# Mutating a minibinder against a saposin B-type domain

The target is a saposin B-type domain-containing protein from Percomorphaceae.

Target sequence: MLTDAEAITFCTLCLFIIKKLESLLPKNMTEDAIKKVMGEVCNLMPEHYKDQCDDFINKYGVEIVEFLLSSAAPHTICTLLHLCLFNEQPVPGLSLLLYS

Starting binder sequence: PEEDMREFLRLLRGADDDLVFLVEIMVANVAAGDDDDDEPAFEDLEAMEFSRDERQALKLFARMLRKAAKRLKSAKKSRRAHRFANRIERILNR

Predicted complex (target, then binder):
């Protein structure tokens, strides 16, 4: 993977947003609760990433609702969205930066 | 070098998700090689408080960035890695 900076950013963004969604969700994960939280999650993003969060939610929101209702874990969701690879390191791109 | 990365990853597993996100964004920024001086990760990082383990993880990250700066072929990536390491150490010593 020769130039993976954008892929690393999208995977990282996905994982972070999904974890934030899970932190805001009540124990009763209903569709209505998920949709309400999705309307609020980007307010918790660091200021410089709020627009990217909004774009992410707009693009993937329908699929995220479905995956969260199935109780899929964040990395599973982000892999199913084709944003993360199954064999990703815990910090995507770190090995590439440090050892290549 | 491999020991530093292993310990860093171990410490990062227990770290605040916001810190992990900011570290991953810094890695992506160094790898990109084309920086227009926007450093939003550091403004967010400066606002955080760190546990003892998180401080150690950041120290290891800064050390790894400095080692990478000596090895990276791109002058822009090398300077960015050096600058990020300097910023992290400044934050840790505030």

All structures and binding changes described here are computed, not measured in the laboratory.

## 1. D18E/E24N/I25M

In binder helix 2, D18 forms a salt bridge with target K20, E24 hydrogen-bonds to T12 and touches V91 and P92, and I25 meets T12 and Y49. Predicted affinity following D18E/E24N/I25M turns out much higher, making this the working design. E18 keeps the bridge and adds target F16, N24 hydrogen-bonds to the P90 backbone, and M25 also reaches T9 and L13. Any of them may contribute.

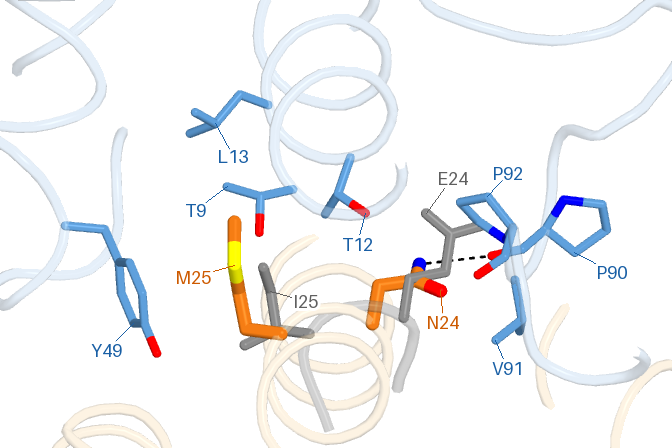
E24N and I25M near target T9, T12, Y49 and P90, with old side chains gray, new ones orange and target residues blue. Dashes in these pictures mark polar contacts in a single prediction; the text goes by what most predictions agree on, which may be fewer bonds.

## 2. E43I

Binder E43, in helix 3, touches and hydrogen-bonds to target H48. Applied to the working design, E43I is predicted to disfavor binding strongly and is discarded. The variant cannot be placed reliably, but isoleucine's inability to make that bond is a plausible cause.

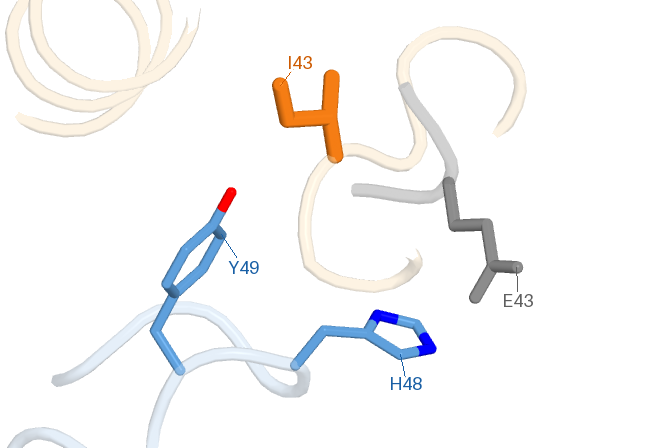
E43I laid onto the earlier pose, beside target H48 and Y49.

## 3. D44K

Neighboring binder D44 touches target P46 and hydrogen-bonds to E47 and H48. Carrying D44K, the modelled complex appears about as stable as before, so D44 stays. Lysine makes no lasting target contact, suggesting that the aspartate's bonds are dispensable.

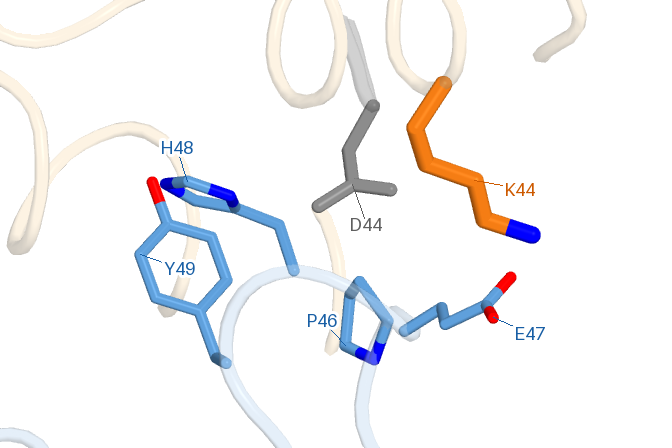
D44K beside target P46, E47 and H48.

## 4. M25F

Binder M25 lies against target T9, T12, L13 and Y49. Predicted affinity after M25F stands far below that of the working design, which keeps methionine. No dependable binding arrangement emerges; a rigid ring may be too bulky where isoleucine and flexible methionine fit.

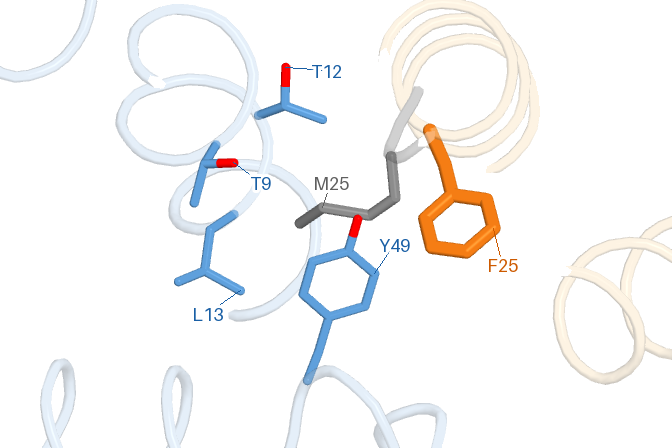
M25F among target T9, T12, L13 and Y49.

## 5. M5A/A41V/F50L/M64I

Binder M5 (helix 1) touches target L94 and Y99, A41 (helix 3) meets Y49, and M64 (helix 4) rests on L98; loop residue F50 has no regular partner. Computed affinity following M5A/A41V/F50L/M64I turns out much lower, and the set is dropped. The binder's placement becomes uncertain. Shortening M5 could cost hydrophobic contact, but no mutation is isolated.

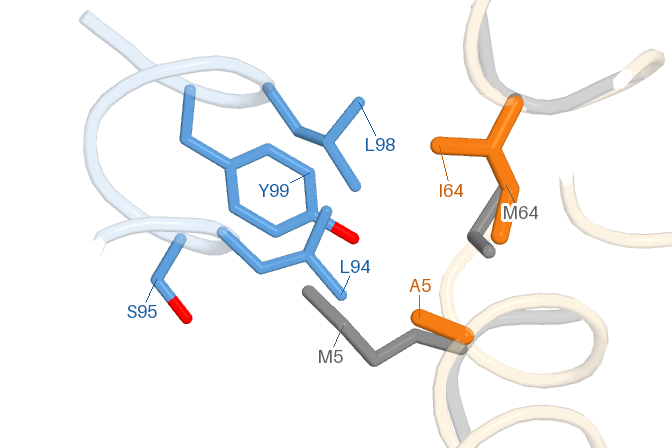
M5A and M64I laid onto the earlier pose, near target L94, L98 and Y99.

## 6. N24E/D44Y/R71F

Binder N24 hydrogen-bonds to the backbone of target P90, D44 to E47 and H48, and R71 (helix 4) to the L98 backbone. Applied together, N24E/D44Y/R71F is predicted to weaken binding sharply and is rejected. No trustworthy complex results. Each replacement alters a hydrogen-bonding side chain, so the cause is ambiguous.

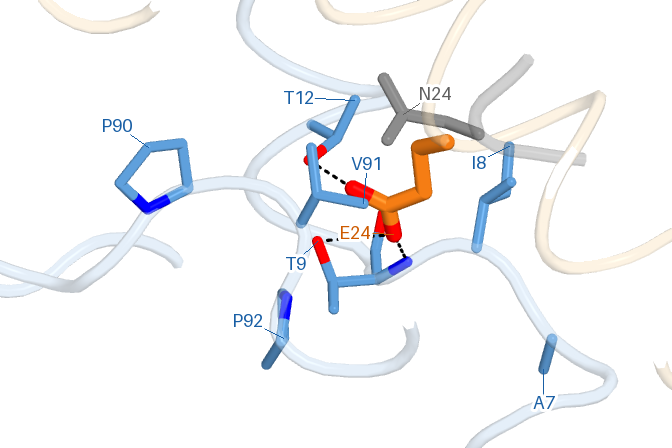
N24E near target T12, P90, V91 and P92.

## 7. L9Y

Binder L9, in helix 1, only grazes target P90 and V91. With L9Y, the modelled complex appears more stable, and the variant becomes the working design. Tyrosine covers target Q89, P90 and V91 and hydrogen-bonds to the V91 backbone. Its larger, polar-tipped ring probably reaches a loop that leucine left underused.

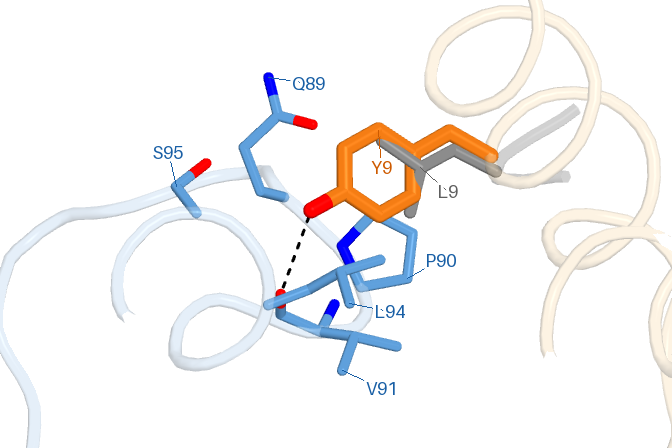
L9Y against target Q89, P90 and V91.

## 8. A41I

Binder A41 hydrogen-bonds through its backbone to target Y49. Expected affinity after A41I stands roughly level with that of the working design, which is retained. Isoleucine merely brushes Y49, so the added bulk apparently finds little to bury.

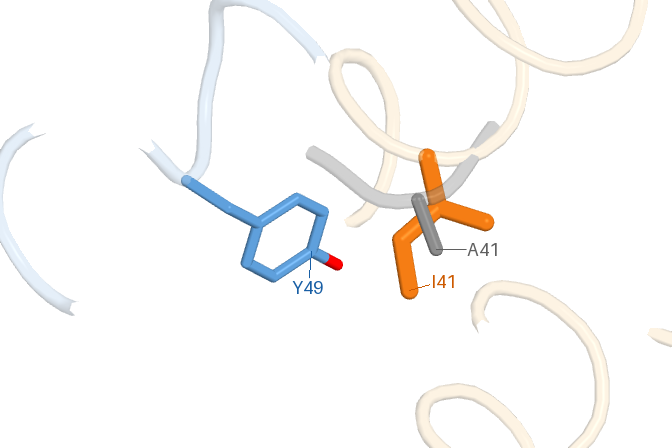
A41I beside target Y49.

## 9. E2Y

Binder E2, at the start of helix 1, scarcely reaches target Y99. Predicted affinity following E2Y turns out lower, so glutamate stays. The new tyrosine does lie against Y99, and binder Y9 gains a hydrogen bond to target Q89; these contacts do not explain the decline.

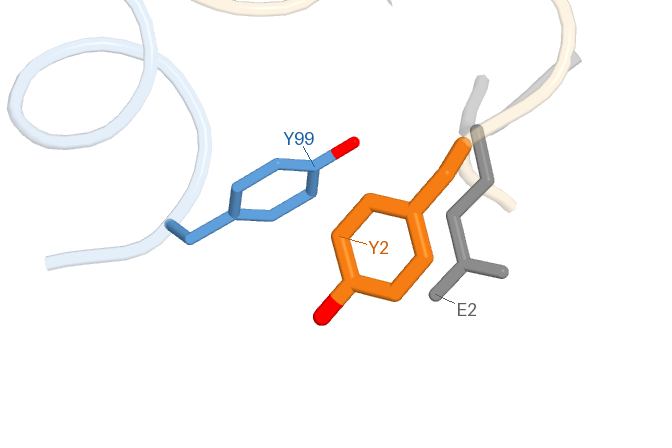
E2Y beside target Y99.

## 10. M25Q/V30S/M64F/R71E

Binder M25 touches target T12 and Y49, V30 (helix 2) touches L97, M64 meets L94 and L98, and R71 hydrogen-bonds to the backbone of L97, L98 and S100. Applied to the working design, M25Q/V30S/M64F/R71E disfavors predicted binding and is set aside. Q25 hydrogen-bonds to target T9, and S30 and F64 keep their partners, but E71 only skims L98. Glutamate cannot donate arginine's hydrogen bonds, one possible cause alongside reduced hydrophobicity at 25 and 30.

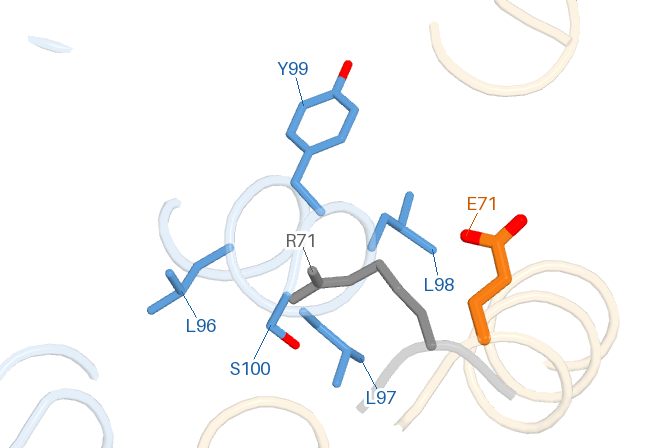
R71E near target L97, L98, Y99 and S100.

## 11. F8D/L22R/A32G/D44R

Binder F8 (helix 1) rests on target V91 and L94, L22 (helix 2) on Y49, and D44 on P46 and H48, while A32 grazes A5. Carrying F8D/L22R/A32G/D44R, the modelled complex appears far less stable, and none is kept. D8 and R44 have no persistent partners, R22 shifts to target P46, and G32 remains marginal. Since lysine is tolerated at 44, charging the hydrophobic positions 8 and 22 is the likelier, though unproven, cause.

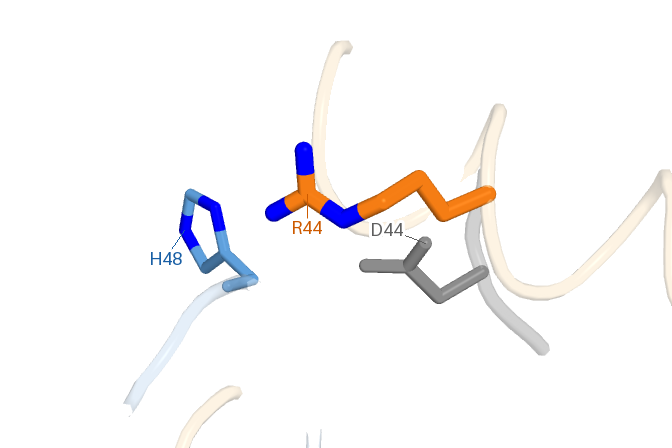
D44R near target H48, with the old binder laid onto the new pose.

## 12. L12S

Binder L12, in helix 1, makes only glancing contact with target P90 and V91. Computed affinity after L12S stands far below that of the working design, so leucine remains. Serine loses even that contact, which seems too little to explain the drop; leucine may instead support the binder's own fold.

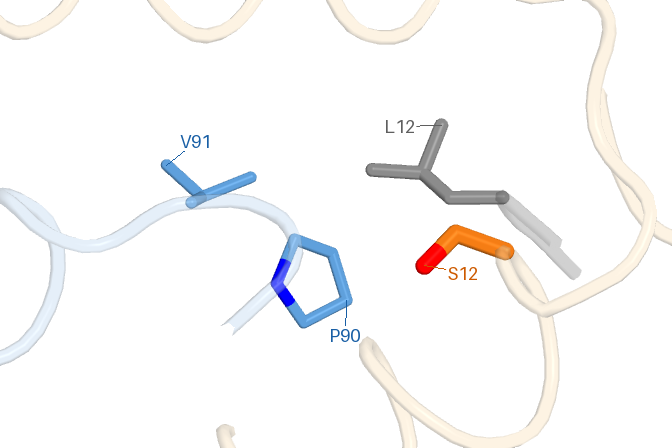
L12S near target P90 and V91.

## 13. N24E

Binder N24 touches target T12 and V91 and hydrogen-bonds to the P90 backbone. Predicted affinity following N24E alone turns out much lower, and asparagine is kept. Glutamate retains T12 and V91 but loses the bond, probably because a carboxylate cannot donate to a backbone carbonyl. This suggests that position 24 matters in rounds 1 and 6 as well.

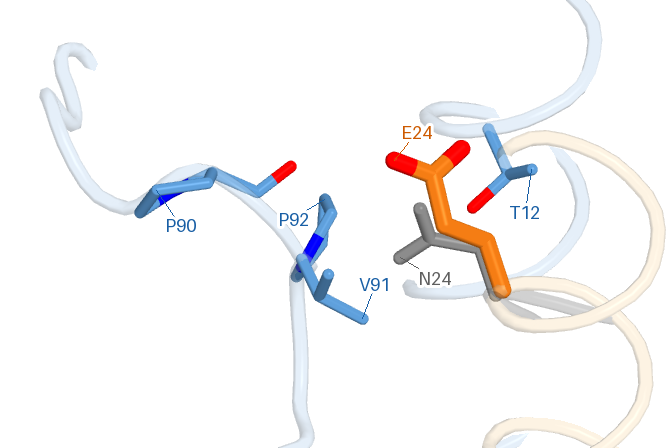
N24E beside target T12, P90 and V91.

## 14. A31M

Binder A31, in helix 2, touches only target A5. Applied to the working design, A31M is predicted to favor binding and is adopted. Methionine reaches target D4, A5, I8, L96 and L97, apparently filling a largely nonpolar space between two target helices that alanine cannot span.

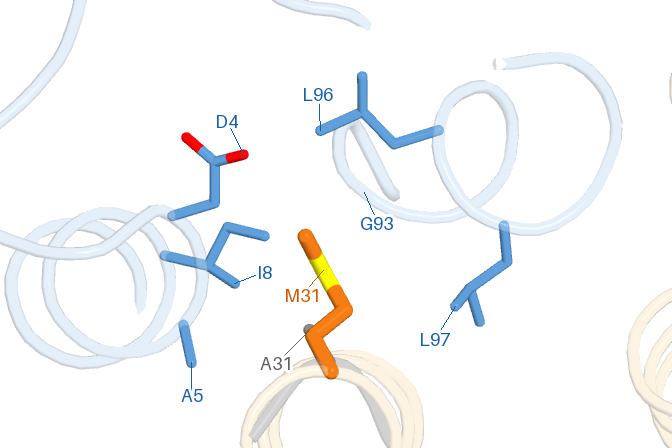
A31M among target D4, A5, I8, L96 and L97.

## 15. V27I/A41V/M64I/L72A

Binder V27 (helix 2) touches target G93 and L97, A41 bonds to Y49, M64 meets L94 and L98, and loop residue L72 touches L97. With V27I/A41V/M64I/L72A, the modelled complex appears more stable, giving a new working design. I27 adds target L94, whereas I64 keeps only L98, and V41 and A72 hardly engage the target. Fuller packing at 27 is a plausible but unisolated cause. A41V and M64I are tolerated here, pointing toward M5A or F50L in round 5.

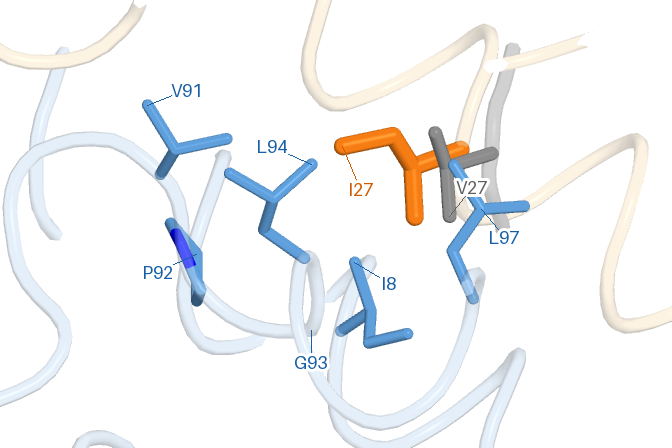
V27I against target G93, L94 and L97.

## 16. D44H

Binder D44 touches target P46 and hydrogen-bonds to H48. Expected affinity after D44H stands about level with that of the working design, so aspartate is retained. Histidine touches P46 and E47 and still bonds to the H48 backbone, while binder E43 loses its bond to H48. As with lysine, position 44 seems permissive.

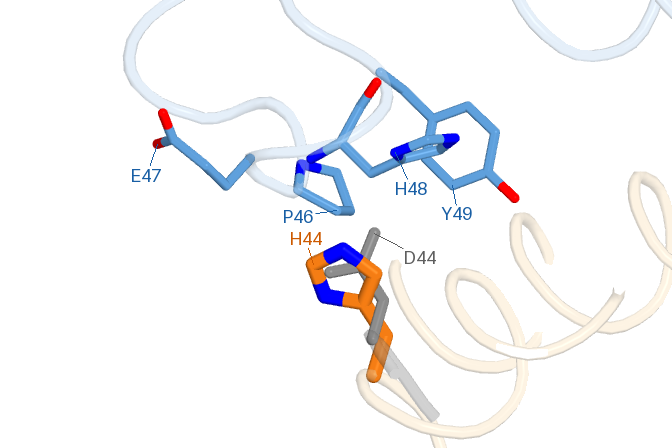
D44H beside target P46, E47 and H48.

## What the target asks of a binder

The best design comes from round 15 and carries L9Y/D18E/E24N/I25M/V27I/A31M/A41V/M64I/L72A. It is predicted to bind far better than the starting design, with a confidently modelled interface.

Final binder sequence: PEEDMREFYRLLRGADDELVFLVNMMIANVMAGDDDDDEPVFEDLEAMEFSRDERQALKLFARILRKAAKRAKSAKKSRRAHRFANRIERILNR

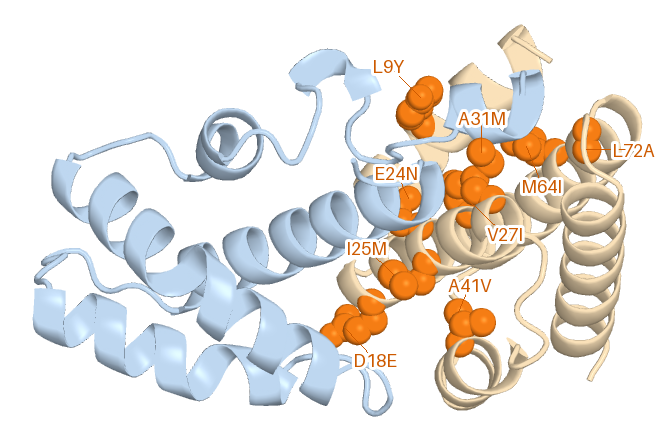
The final complex, with the target pale blue, the binder pale orange and side chains that differ from the start as orange spheres.

The predictions favor a mostly hydrophobic interface centered on binder helix 2. F21, never varied, lies on target T12, L13, F16 and Y49, with flexible M25 beside it. Binder M5, F8, I27, V30 and I64 cover target L94, L97 and L98. The clearest single gains come from larger side chains reaching nearby surface: tyrosine at 9 against the target's P90–V91 loop, and methionine at 31 between A5 and L97.

Among polar positions, the predictions favor a neutral hydrogen-bond donor at binder 24 for the P90 backbone and glutamate at 43 for target H48. Acidic binder residues 17 and 18 pair with target K19 and K20, though their contribution is not isolated. Binder positions 41 and 44 tolerate several side chains.

The predictions disfavor glutamate at binder 24, phenylalanine at 25, isoleucine at 43, serine at 12 and tyrosine at 2. Shortening M5, charging F8 or L22, and replacing R71 also warrant caution, although that evidence comes only from combined mutations.